A tryptophan on a loop of bacterial corrinoid adenosyltransferase marks the site considered here, a surface where nonpolar patches lie among charged side chains. This enzyme is the target, and its partner is an 84-residue minibinder with three helices. The structures and binding outcomes are all predictions, with no affinity measurement behind them.

Target sequence: MCETIIDLETETRNGLKIPKRPKVKHGAFQIYTGEGKGKSTASLGLMLRALGSGMHVYYMRMLKPRWKTGELKLCPEGFHPNLTFRNVPHYWALCVSKTIPEDVEAMKEKMKPEMEDFHQQVRSGKYDLIIADEINYCIHRELISLEKALEIVDDRPSHVELVFTGRHAKPELIEKADLVTEMRKVKHHFDQGIRARIGIEF

Starting binder sequence: MNVDVSKLSDDEALELLRELLKRFNNGEETQEMHQTAVDLYRKLLPKGLAAAEERMKANGASDKEIETYLDFVRYTGRDMFEDD

In the starting model, binder residues L21, F24, H34 and M80 gather around that tryptophan, target W67. The binder's second helix meets target R195, while its third lays F72 and Y75 against target L63 and Y137. Each design is made from the running best, initially this starting sequence, and compared with it.

D71->E: a worse binder, by prediction. In the third helix, D71 forms a salt bridge with target R141 and a backbone hydrogen bond to target Y137. Glutamate keeps the charge but adds a methylene, so the pairing may depend on reach. The variant cannot be placed reliably on the target, which leaves that explanation an inference, and D71 stays.

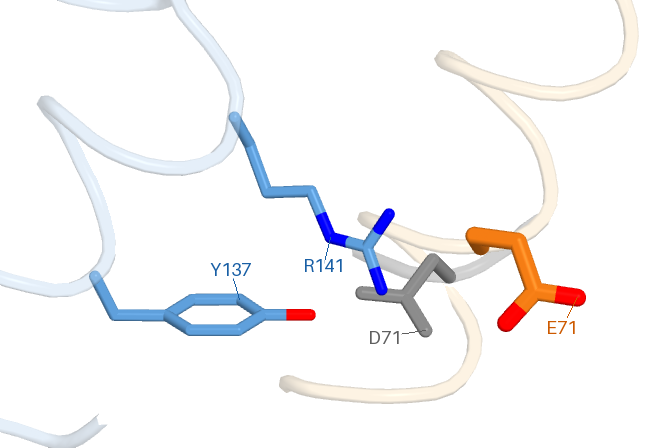
Binder D71->E beside target Y137 and R141, with the old side chain gray, the new one orange and target residues blue. The close-ups each come from a single predicted structure, whose polar contacts are dashed; a bond that most other predictions lack is treated as absent in the text.

The D84->G variant is examined for binding, and the computed result is approximate parity with the running best. The terminal aspartate only grazes target K37, G38 and T41, and glycine makes no lasting contact. There seems to be little to lose here in this pose, and the replacement is not kept.

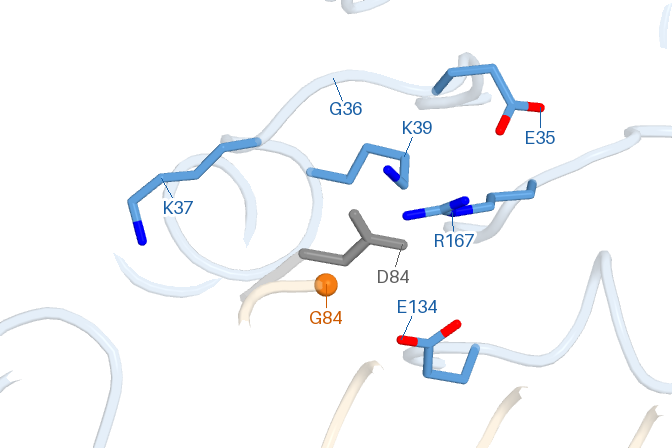
Binder D84->G, with target K37, K39, E134 and R167.

Computed for E29->L with L45->I: much weaker binding. Binder loop residue E29 forms a salt bridge with target K73, whereas L45 in the second helix merely brushes target L94. Leucine cannot supply the ion pair, a plausible cause of the loss. Without a dependable pose or separate replacements, however, the blame cannot be assigned.

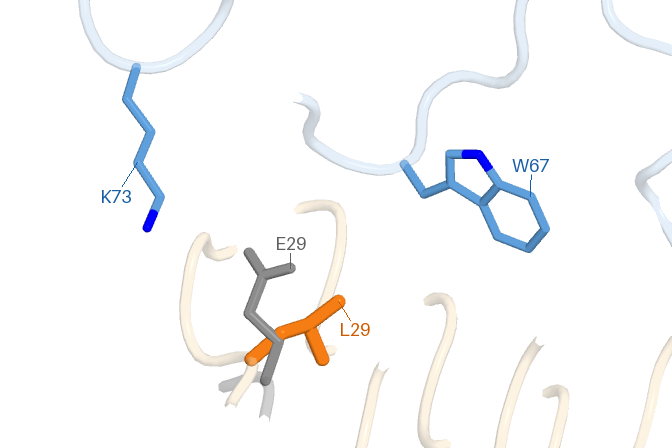
Binder E29->L near target W67 and K73.

M56->H with D83->H is a predicted loss for binding. M56 in the second helix rests against target E102, and D83 in the tail lightly touches target F190. The new design has no trustworthy placement, and these modest old contacts do not reveal which histidine is responsible.

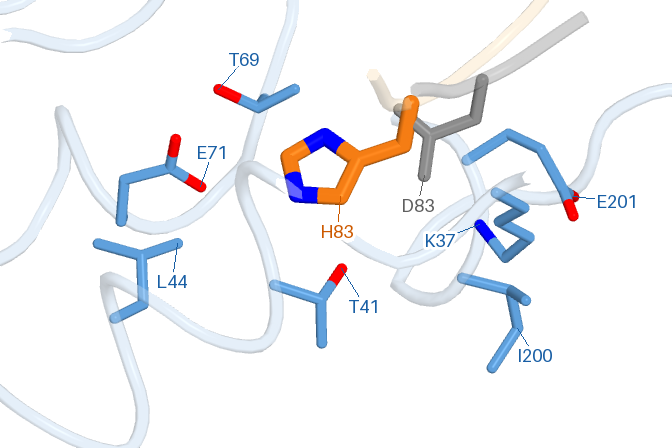
Binder D83->H, with target K37, T41, I200 and E201.

The modelled effect of N25->I with Y69->R on binding is strongly detrimental. N25 in the first helix skims target W67, and Y69 in the third lies against target E102. Arginine might seem a natural partner for a glutamate, but it also exchanges a flat aromatic surface for a flexible, charged chain. No reliable pose shows what either new residue does.

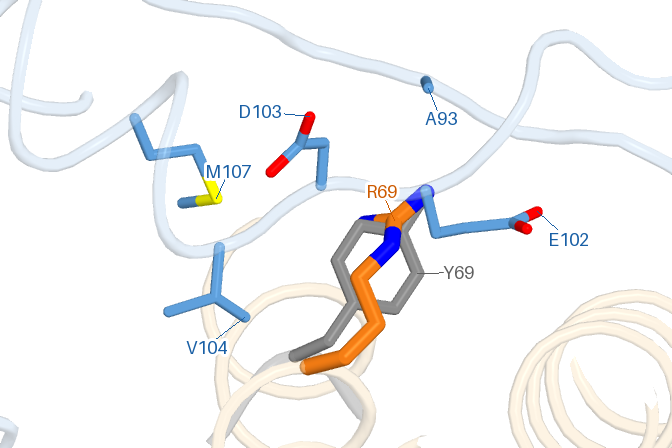
Binder Y69->R, with the variant laid onto the earlier design's pose near target E102, D103, V104 and M107.

Two replacements are made in the binder, L44->W and D84->E, and the expected outcome for binding is a decline. L44 in the second helix contacts target V96, while D84 has only glancing contacts. Since even glycine is tolerated at binder position 84, crowding by the large indole is a reasonable suspicion, though the variant's pose is too uncertain to confirm it.

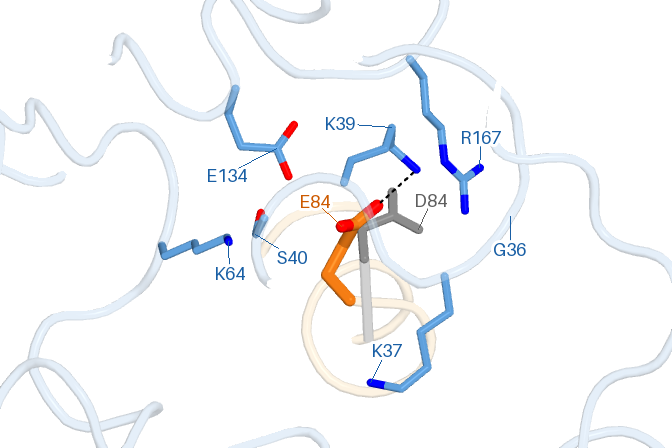
Binder D84->E, with target K37, K39, S40, K64 and R167.

T68->L with Y69->R: a worse binder in the prediction. The original third-helix neighbors lie against target V104 and E102, respectively, and the variant finds no convincing pose. Both designs carrying R69 lose ground, which suggests that arginine suits the position poorly, although each has a second replacement that could contribute.

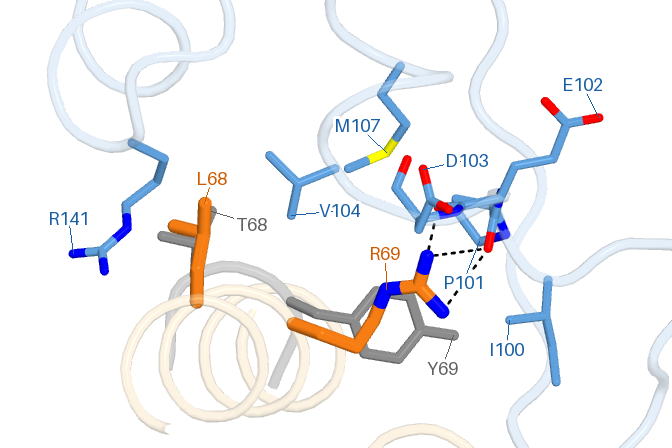
Binder T68->L and Y69->R, with target P101, E102, V104, M107 and R141.

For the Y69->V variant, predicted binding is about level with the running best. Valine preserves the contact with target E102 and adds one with P101, while binder E65 comes against target V104. An aromatic ring therefore seems dispensable here, and its removal alone is unlikely to explain the arginine designs. The starting sequence remains the running best.

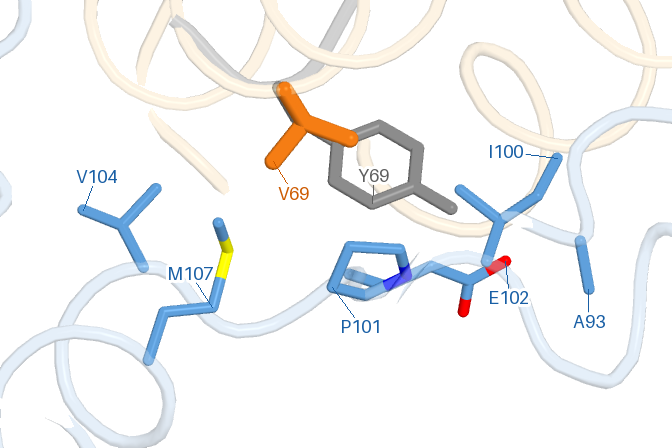
Binder Y69->V near target P101, E102 and V104.

Computed for D11->S: essentially unaltered binding. Neither side chain at this first-helix position holds a contact with the target. At the far end of the binder, E82 gains a salt bridge to target R167 and D83 meets target K37, but these bring no evident advantage, and D11 is retained.

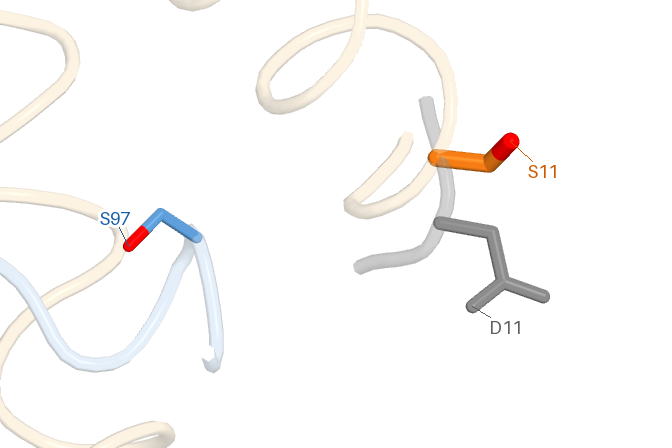
Binder D11->S, shown with target S97.

L21->I with F72->I is a predicted gain for binding. In the first helix, I21 contacts target W67 as leucine does. In the third, F72 lies against target L63, M107, Y137 and L143, whereas I72 keeps L143 and meets W92 and R141. Binder T76 now reaches target L63. The smaller, branched side chain may let the helix settle differently, but neither replacement is tested alone. Both pass into the new running best.

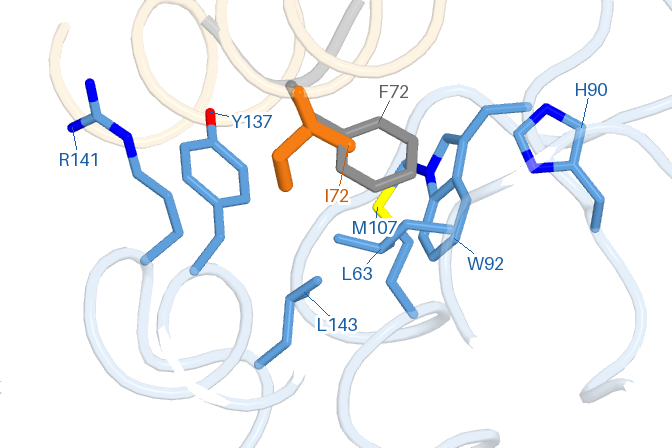
Binder F72->I among target L63, W92, M107, Y137, R141 and L143.

The computed effect of R18->Y with T76->F on binding is roughly neutral. In the first helix, a faint contact between R18 and target S97 gives way to Y18 against target L94. In the third, F76 keeps target L63 and trades H90 for E134 and Y137. Binder I72 gains target M107, but binder D71 loses a hydrogen bond to Y137 and binder Y75 loses L63. The new packing may simply offset the old, and neither replacement is kept.

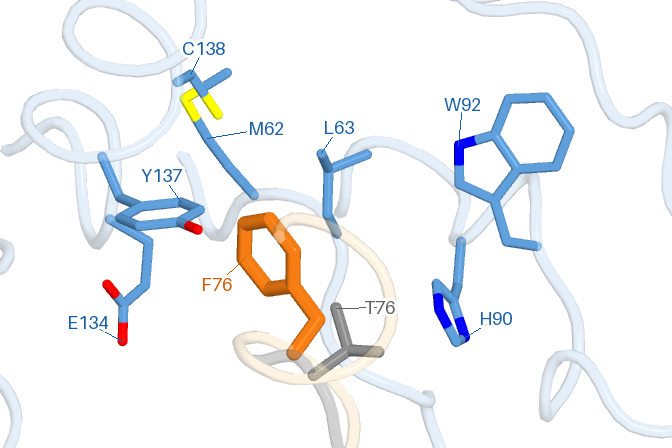
Binder T76->F, with target L63, H90, E134 and Y137.

The binder receives Q35->E, and the predicted outcome for binding is an improvement. Q35 in the second helix rests against target R195. Glutamate keeps that contact and adds a backbone hydrogen bond to it, while binder T68 loses touch with target R141. A negative charge plausibly suits the nearby arginine, although no salt bridge is seen between them. E35 is carried forward.

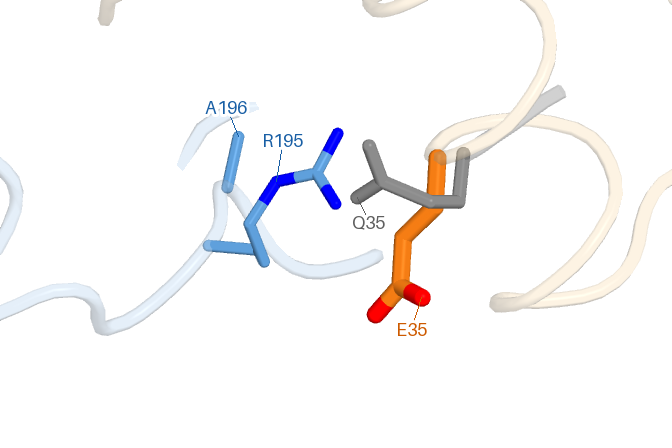
Binder Q35->E beside target R195 and A196.

M56->R with D84->W: a worse binder, as modelled. R56 exchanges methionine's packing against target E102 for a hydrogen bond to its backbone, and binder V73 gains target W92. In the running best, D84 now forms salt bridges with target K39 and R167 and a main-chain hydrogen bond with S40, despite lying near the like-charged E134. W84 only grazes R167. Losing those polar contacts may outweigh the gains, though the two replacements are not separated.

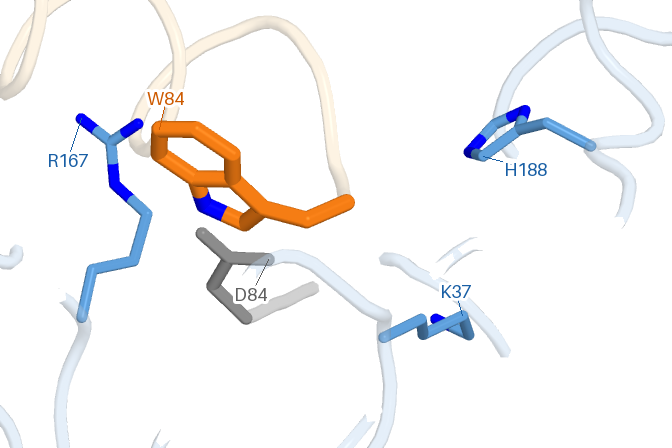
Binder D84->W, with the old binder laid onto the new pose near target K37, R167 and H188.

When the D79->L variant is examined for binding, the prediction is a gain over the running best. D79 in the third helix touches target K64 but sits close to another carboxylate, target E134. Leucine keeps the K64 contact and the backbone hydrogen bond to target K68, and fits against both L63 and E134. Relief of charge repulsion and added nonpolar packing probably work together. Elsewhere, binder L14, I72 and V73 gain target C95, V104 and W92, respectively, while binder E82 leaves target F190. L79 joins the running best.

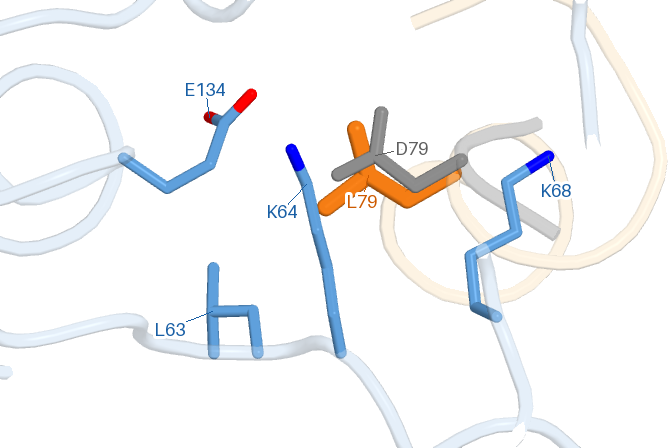
Binder D79->L among target L63, K64, K68 and E134.

Computed for F24->Q: weaker binding. Both side chains reach target W67 from the first helix, but a polar amide is probably a poorer partner for the indole than a phenyl ring. Binder N25 gains W67, and binder E29 moves its salt bridge from target K73 to K68 and meets F202. Binder L14 and L17 lose target C95 and V96, so the cost may extend along the helix. F24 stays.

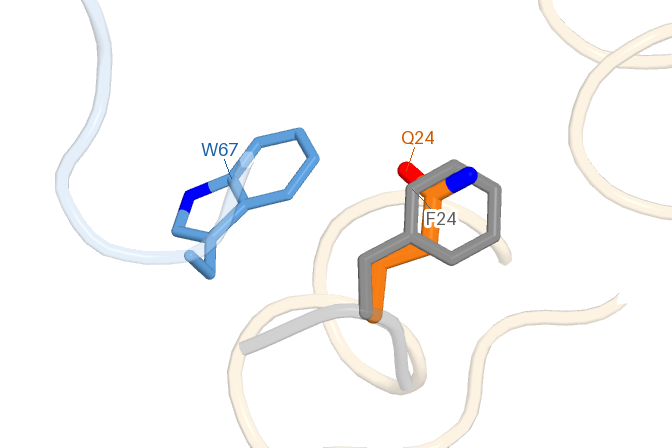
Binder F24->Q against target W67.

The best design overall carries L21->I, Q35->E, F72->I and D79->L. It is predicted to bind far better than the start, and its interface is modelled with confidence.

Final binder sequence: MNVDVSKLSDDEALELLRELIKRFNNGEETQEMHETAVDLYRKLLPKGLAAAEERMKANGASDKEIETYLDIVRYTGRLMFEDD

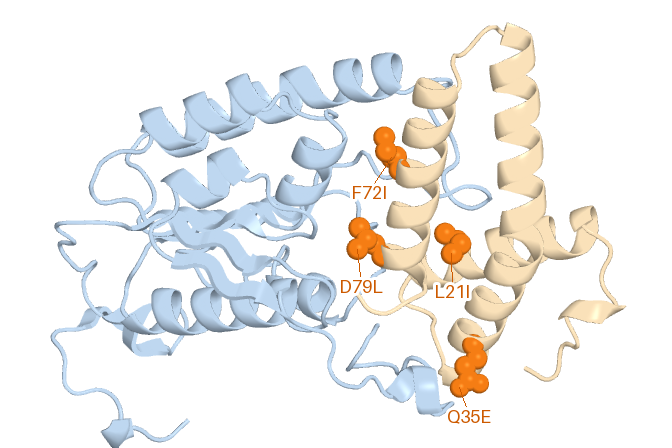
The whole final complex, with the target pale blue, the binder pale orange and side chains that differ from the start as orange spheres.

The predictions favor a largely nonpolar collar around target W67, supplied by binder I21, F24, H34, M80 and F81, with phenylalanine preferred to glutamine at position 24. Along the binder's third helix, they favor leucine at 79 beside target L63 and E134, and isoleucine at 72 against target V104, M107 and L143, at least in company with I21. Binder Y75 adds packing and a hydrogen bond to target E134, though no replacement tests it.

Around this core, the favored design places acidic side chains opposite basic ones: binder D71 at target R141, E29 at K73, and E35 and D39 at R195. The predictions argue against lengthening binder D71 or leaving an acid at position 79. More tentatively, because the evidence comes from paired replacements, they also disfavor arginine at binder position 69, tryptophan at 44 or 84, and loss of the charge at 29.